Scientist: How does a small helical protein cover an oily surface edged with charges without stranding its own polar groups away from water? The target is ScpB, a subunit of the SMC-Scp complex from Hyphomicrobiales.

Target sequence: MVLMAVAYFQPITRAELSKIFGKEVSRDTIASLRSAALIASRRRSPTPGAPYTYVTTRHFLAAFGMETLRDLLDIEALEDAGLLSRAAAQVEAIQAEAESEEE

Starting minibinder: NGKESTSADERVLLRLIKKQFPKVLKEEDASYFIKVLKTVLPMAEDEDFKAELRYIIKELEAAQ

This is the structural model for those sequences.
């Protein structure tokens, strides 16, 4: 999805996003993400006519309970390694023990 | 399965949303989180992910 592509590949232009998805990313999609304060526009260069890039914001991090964007990469690495189903079972067991564990 | 590969980032996002949901449910003002979910929903492709988002939005709106 477009939001996650901005999070992974920022700073990124709308044209670059369209290239990733193999179809045009609509201005309405970008406007919706900006309206929610999930992304912000930045100039890559002060050169007139230079395209805006998009980046995620602190509101994006706060909304999803992340301290830094590195937290996102750690979660993605678990998903992409194909370890999530086994790791999810282990994490549930570890969290249950941690809640009841003393010392 | 191609479902797994096309929805990988949606699974990551759902995991984050589900972690935040009980915290936001206790807050006086969930309006921004609801706005975020409503912004993401039309971009989603996976039907199970969409259904989870709709459920969470309804629960948060009911708790306001």
């Amino acid at each position: 999805m477009v939001l996650m592509a901005v999070a992974y590949f920022q700073p990124i232009t709308r044209a670059e996003l369209s290239k990733i998805f193999g179809k045009e990313v609509s201005r309405d999609t970008i406007a919706s993400l900006r309206s929610a304060a999930l992304i912000a526009s930045r100039r890559r260069s002060p050169t007139p006519g230079a395209p805006y890039t998009y980046v995620t914001t602190r509101h994006f991090l706060a909304a999803f309970g992340m301290e830094t964007l590195r937290d996102l990469l750690d979660i993605e690495a678990l998903e992409d390694a194909g370890l999530l189903s086994r790791a999810a079972a282990q994490v549930e067991a570890i969290q249950a023990e941690a809640e009841s564990e003393e010392e | 399965n191609g479902k797994e590969s096309t929805s990988a980032d949606e699974r990551v996002l759902l995991r984050l949303i589900k972690k935040q949901f009980p915290k936001v449910l206790k807050e006086e003002d969930a309006s921004y989180f609801i706005k975020v979910l409503k912004t993401v929903l039309p971009m989603a492709e996976d039907e199970d992910f969409k259904a989870e988002l709709r459920y969470i939005i309804k629960e948060l709106e009911a708790a306001q």

Colleague: It must match both shape and polarity. Every structure and outcome here is computed, with the predicted interface as the basis for judgment, and none is measured.

Scientist: What do D9F and L16F do together in the binder's first helix?

Colleague: The calculation favors this candidate, making it the parent sequence. Aspartate 9 touches only target M4, whereas phenylalanine also reaches A5, Y8, F21, L83 and L84. Binder F16 keeps target F64 and M66, trading I75 for D71 and L72. Replacing a charge amid nonpolar groups plausibly helps, though this pair cannot separate the effects.

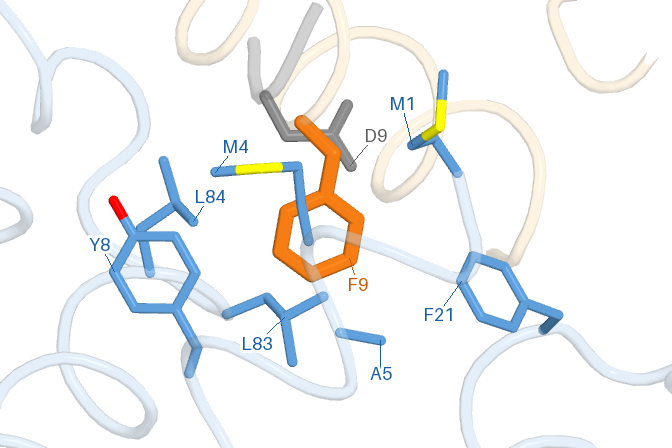
D9F is shown with target M4, Y8 and F21, with the old side chain gray, the new one orange and target residues blue. These views use one predicted model apiece and draw its polar contacts as dashes; only those that persist from model to model count as bonds in the text.

Scientist: And K35H, in the second helix?

Colleague: It is about as likely to bind, by the model, so the parent sequence stays. Lysine and histidine both rest against target A36, a small contact that apparently accommodates either.

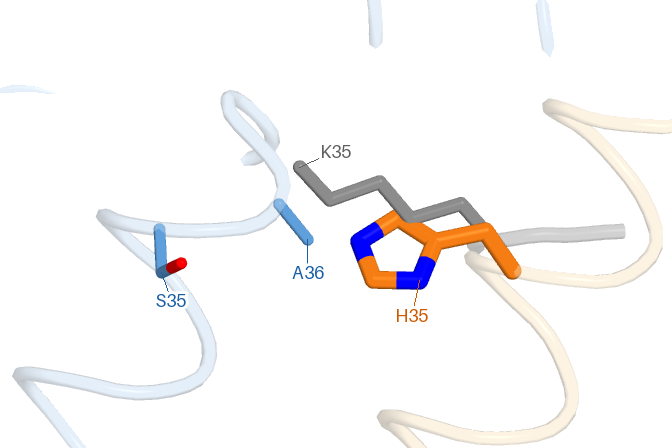
K35H is shown with target S35 and A36.

Scientist: What about T39M, a turn further along?

Colleague: The calculation disfavors it, and T39 stays. Methionine keeps threonine's contacts with target S32, L33 and A36 and adds L38, but binder F9 loses target L83 and binder F16 loses target F64. The longer side chain may nudge the binder out of position.

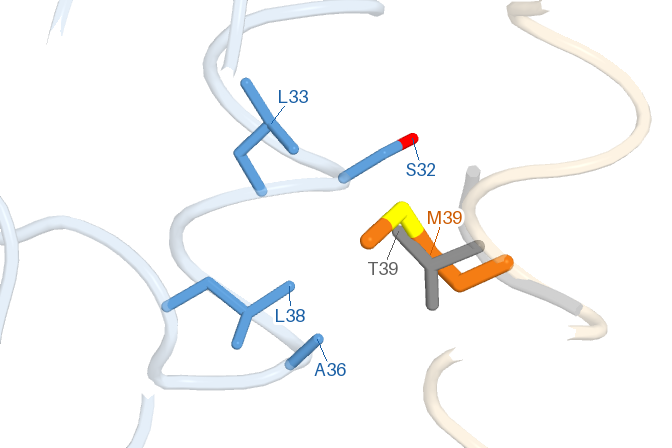
T39M is shown with target S32, L33, A36 and L38.

Scientist: Suppose we combine G2N with F49I, in the third helix?

Colleague: The prediction hardly moves, and neither is kept. Glycine 2 only grazes target I20 and F21, and asparagine finds no stable partner. Isoleucine 49 loses phenylalanine's contact with target M1, suggesting that this contact is dispensable.

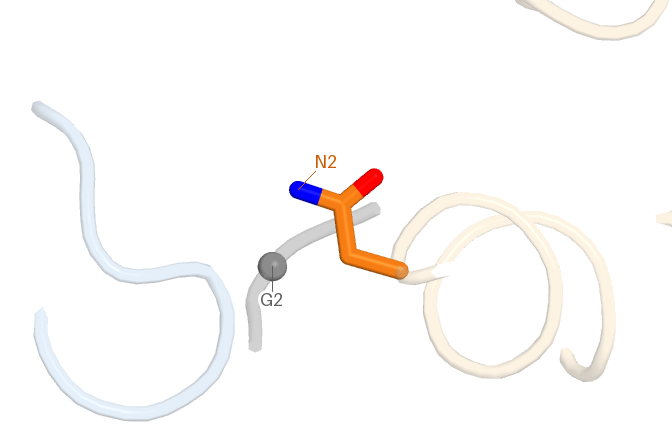
G2N is shown with the old binder overlaid on the new pose and no target residue near enough to draw.

Scientist: How do F9L and F16L fare?

Colleague: This candidate is more likely to bind, by the model, and becomes the parent sequence. Leucine 9 keeps target M4, A5, Y8 and F21, letting go of L83 and L84. The restored leucine 16 keeps target F64 and L72, exchanging M66 and D71 for M4. Leucines may fit more comfortably than rings. Only D9L now differs from the start, so it accounts for the net gain.

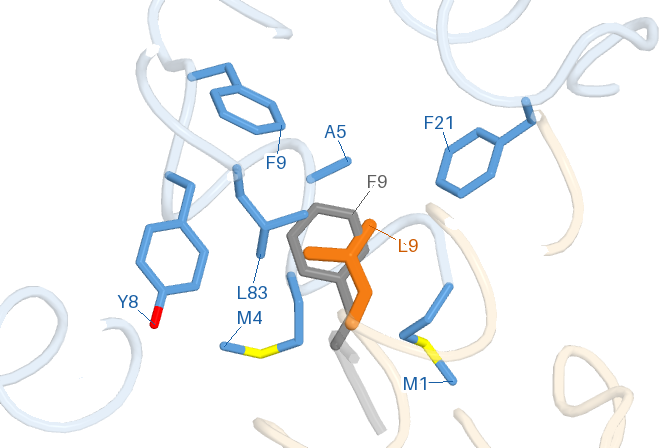
F9L is shown with target M4, A5, Y8 and F21.

Scientist: What happens with L13D, in the first helix?

Colleague: It is far less likely to bind, by the model, and is dropped. Leucine 13 lies against target M1, M4 and F64, while the aspartate candidate cannot be placed reliably at all. Presumably the carboxylate would have to shed water among side chains that offer nothing in return.

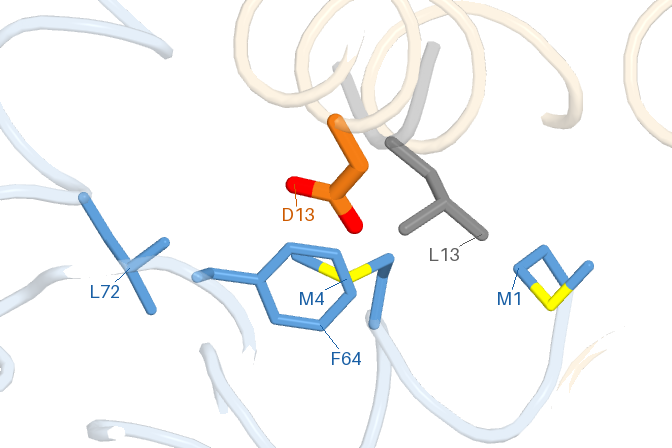
L13D is shown overlaid on the earlier pose, with target M1, M4, F64 and L72.

Scientist: And L9D together with I56M?

Colleague: The calculation strongly disfavors the pair, so the parent sequence stands. Aspartate 9 retains target M4 but loses A5, Y8 and F21. Binder position 56 has no lasting target contact as either residue. That points to the charge at 9, although an effect of methionine on the fold remains possible.

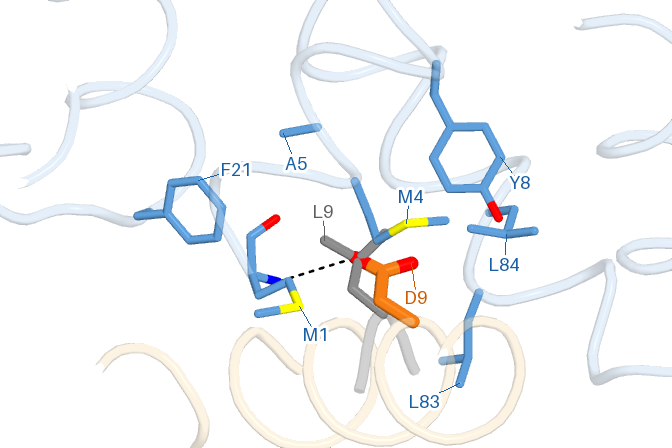
L9D is shown with target M4, A5, Y8 and F21.

Scientist: What does L16Q do?

Colleague: By the model, it makes binding less likely, so leucine stays. Glutamine still reaches target F64 and L72 but loses M4. Its amide needs hydrogen bonds, which these nonpolar neighbors probably cannot supply.

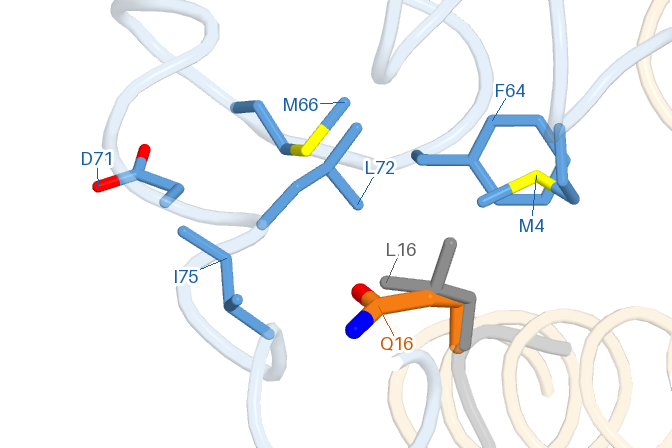
L16Q is shown with target M4, F64 and L72.

Scientist: How about A8P, in the same helix?

Colleague: It is disfavored by the calculation and set aside. Proline touches target L83 as alanine does, but binder L9 loses target Y8 and binder L16 loses target L72. Proline lacks the backbone hydrogen that helices use for bonding, so it may distort this stretch.

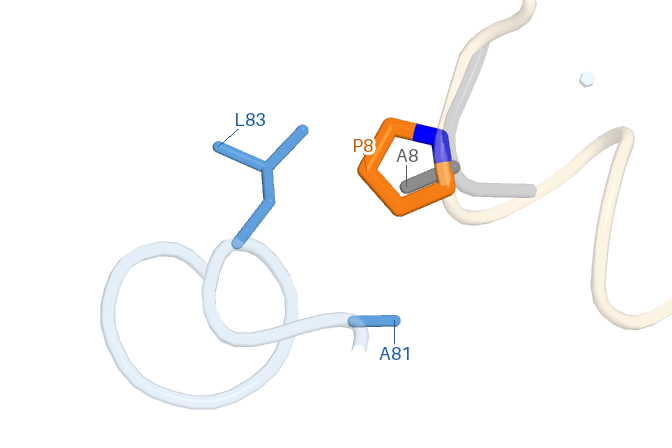
A8P is shown with target A81 and L83.

Scientist: And S5I, near the start of that helix?

Colleague: Binding becomes more likely, by the model, and I5 joins the parent sequence. Serine merely brushes target I20, whereas isoleucine settles against I20, L83 and A87. Binder A8 also gains target D80 and L84, and binder L9 gains target M1. The branched hydrocarbon seems to cover a nonpolar patch that serine leaves open.

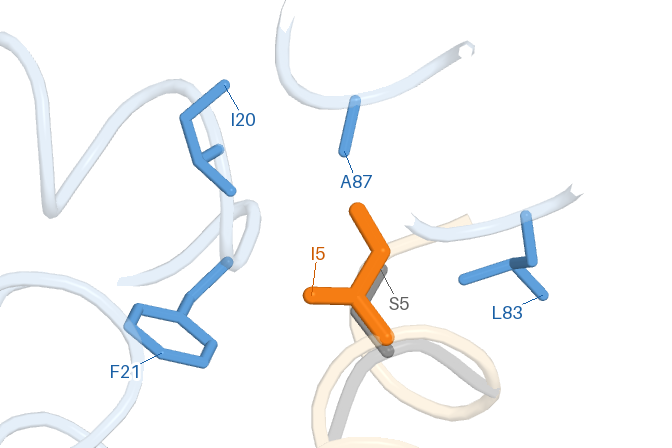
S5I is shown with target I20, F21, L83 and A87.

Scientist: What comes of A8G with E10N?

Colleague: The calculation disfavors them, and both are dropped. Glycine gives up alanine's contacts with target D80 and L84, while asparagine only skims target M1, where glutamate rests. Binder R15 gains a salt bridge to target E79 but loses its hydrogen bond to I75. Lost packing or a helix loosened by glycine could be responsible, but neither substitution is isolated.

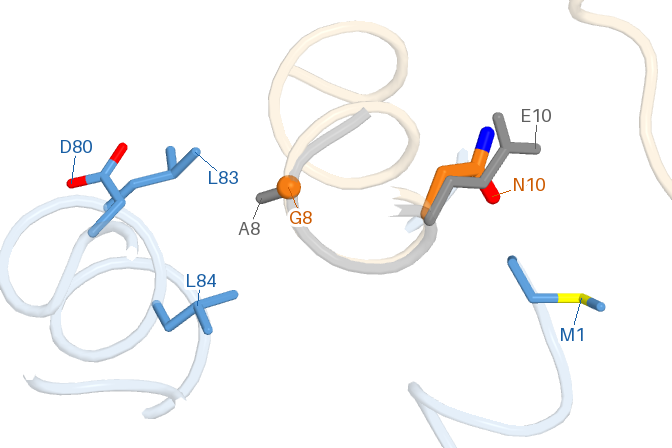
A8G and E10N are shown with target M1, D80, L83 and L84.

Scientist: What about E4Y in the first helix with F33R in the second?

Colleague: This candidate is much less likely to bind, by the model, and is discarded. Tyrosine 4 touches target L83 just as glutamate does. Arginine 33 replaces phenylalanine's packing against target A63 and F64 with hydrogen bonds to the backbone of A62 and A63. Those bonds may not repay the lost nonpolar contact, though tyrosine could share the blame.

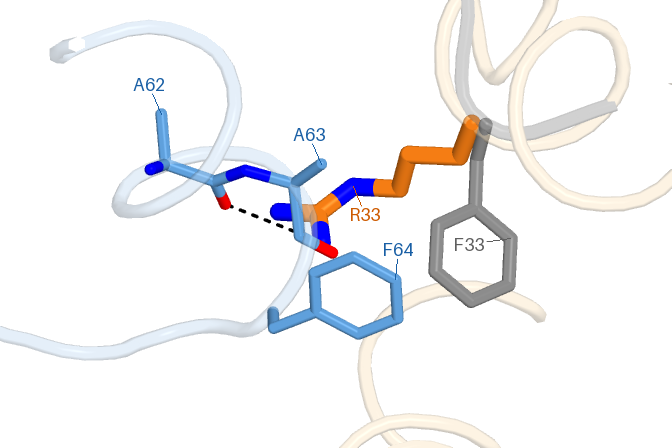
F33R is shown with target A62, A63 and F64.

Scientist: And L9F alongside I17V?

Colleague: The calculation rates them about level with the parent sequence, which stays. Phenylalanine keeps leucine's partners, now including target M1 and L84, and adds the target's own F9. Valine 17 touches target F64 as isoleucine does. Extra bulk at binder position 9 brings no evident benefit, unless valine masks it.

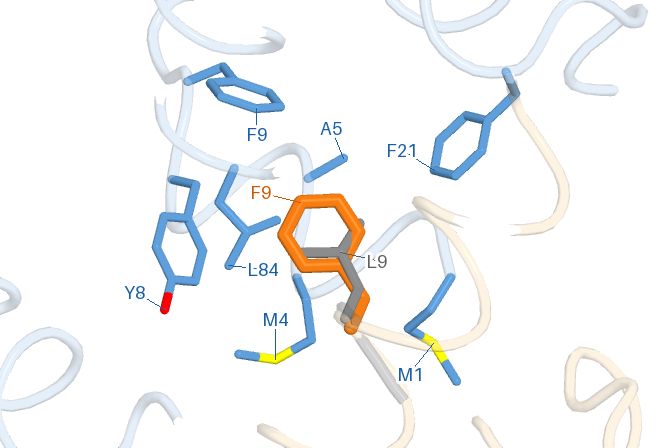
L9F is shown with target M1, M4, Y8, F9 and F21.

Scientist: Does E4D matter?

Colleague: It is neither favored nor disfavored to any real extent, so E4 remains. Both acids touch target L83, and their length seems unimportant at this edge.

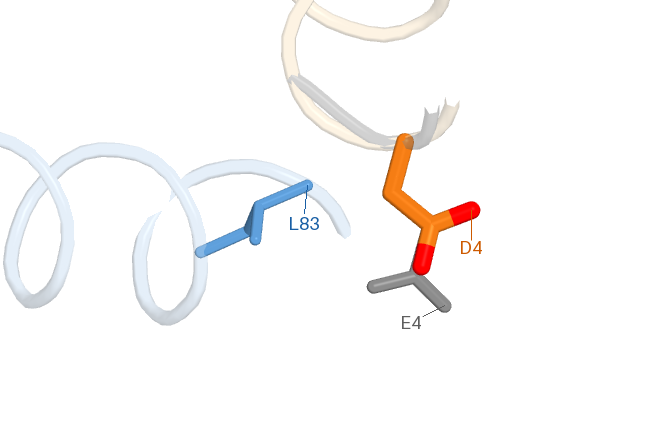
E4D is shown with target L83.

Scientist: How do T6F and F49L compare?

Colleague: By the model, binding is about equally likely, and neither carries forward. Threonine 6 grazes target M1 and F21, while phenylalanine lies against both and K23. Leucine 49 keeps only a faint touch on target M1. A gain and a loss may cancel, or both may be minor.

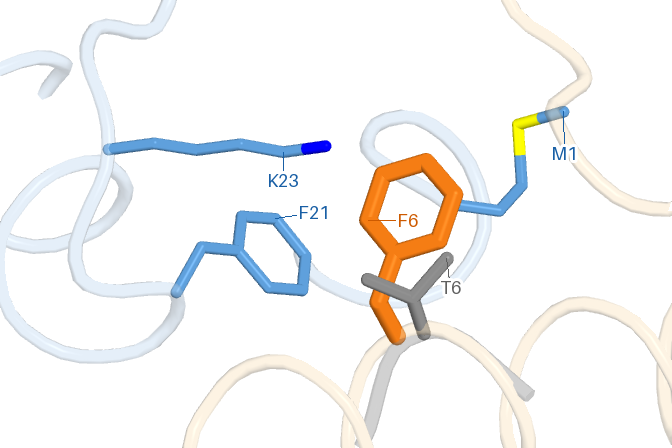
T6F is shown with target M1, F21 and K23.

Scientist: And T6V alone?

Colleague: The calculation is essentially indifferent, so threonine stays. Valine swaps a hydroxyl for a methyl and makes fuller contact with target F21. The contacts don't explain why that brings no gain.

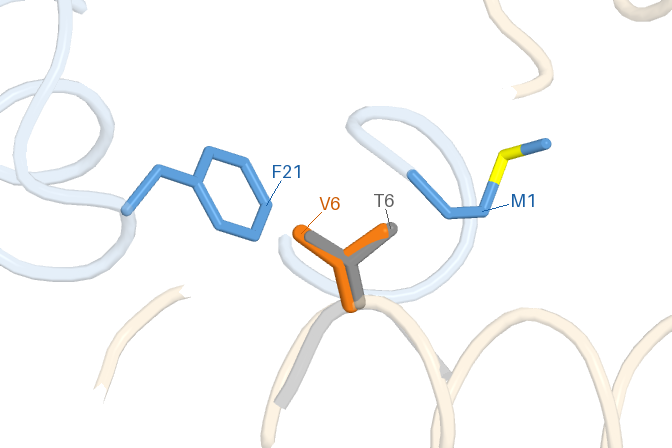
T6V is shown with target M1 and F21.

Scientist: What about R11K with R15S, in the first helix?

Colleague: The pair is less likely to bind, by the model, and both arginines stay. Lysine 11 loses arginine's salt bridge to target D80 and only brushes E79. Serine 15 loses the hydrogen bond to the backbone of target I75 and the contact with A77. Arginine's reach and multiple hydrogen bond donors probably suit this acidic edge, though the two losses cannot be weighed separately.

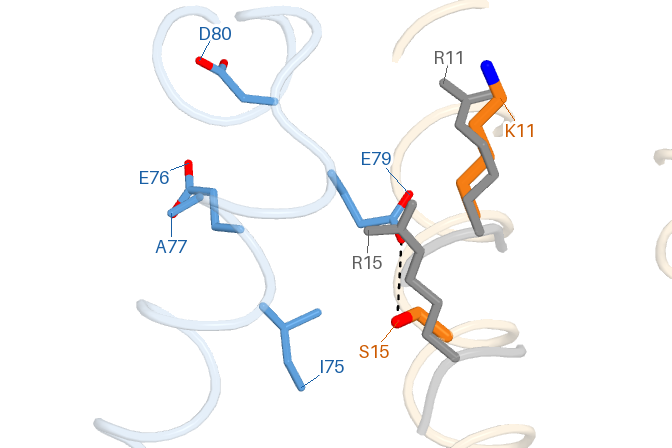
R11K and R15S are shown with target I75, A77, E79 and D80.

Scientist: Which design comes out best overall?

Colleague: The one carrying S5I and D9L. It has a confidently predicted interface and is far more likely to bind than the start, by the model.

Final sequence: NGKEITSALERVLLRLIKKQFPKVLKEEDASYFIKVLKTVLPMAEDEDFKAELRYIIKELEAAQ

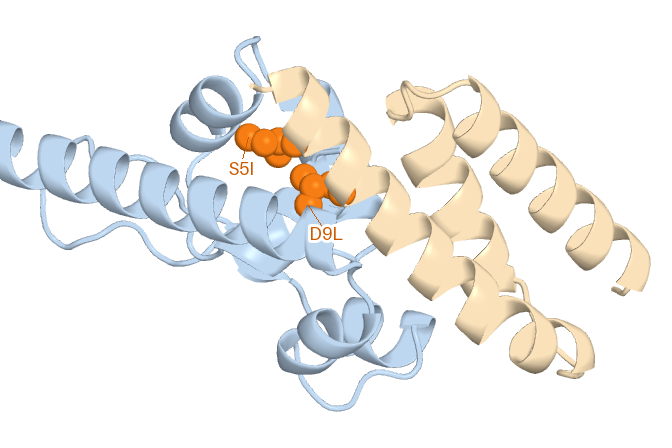
The final complex is shown with the target pale blue, the binder pale orange and side chains that differ from the start as orange spheres.

Scientist: So what does this target want from a binder?

Colleague: The predictions favor a nonpolar stripe along the binder's first helix. Isoleucine at 5 covers target I20, L83 and A87, and leucine at 9 meets target M4, Y8 and F21, with phenylalanine apparently tolerated. Leucines at 13 and 16 lie against target M4 and F64. Less certainly, because they change only in pairs, the predictions favor binder F33 beside target F64, and arginines at 11 and 15 facing target D80 and the I75 backbone.

They disfavor aspartate at binder position 9 or 13, glutamine at 16, methionine for threonine at 39, and proline, or possibly glycine, for alanine at 8. Binder positions 2, 6, 35 and 49 seem to tolerate the substitutions tried. Added contact alone does not ensure a predicted gain: the side chain must suit its neighbors and leave the rest of the interface seated.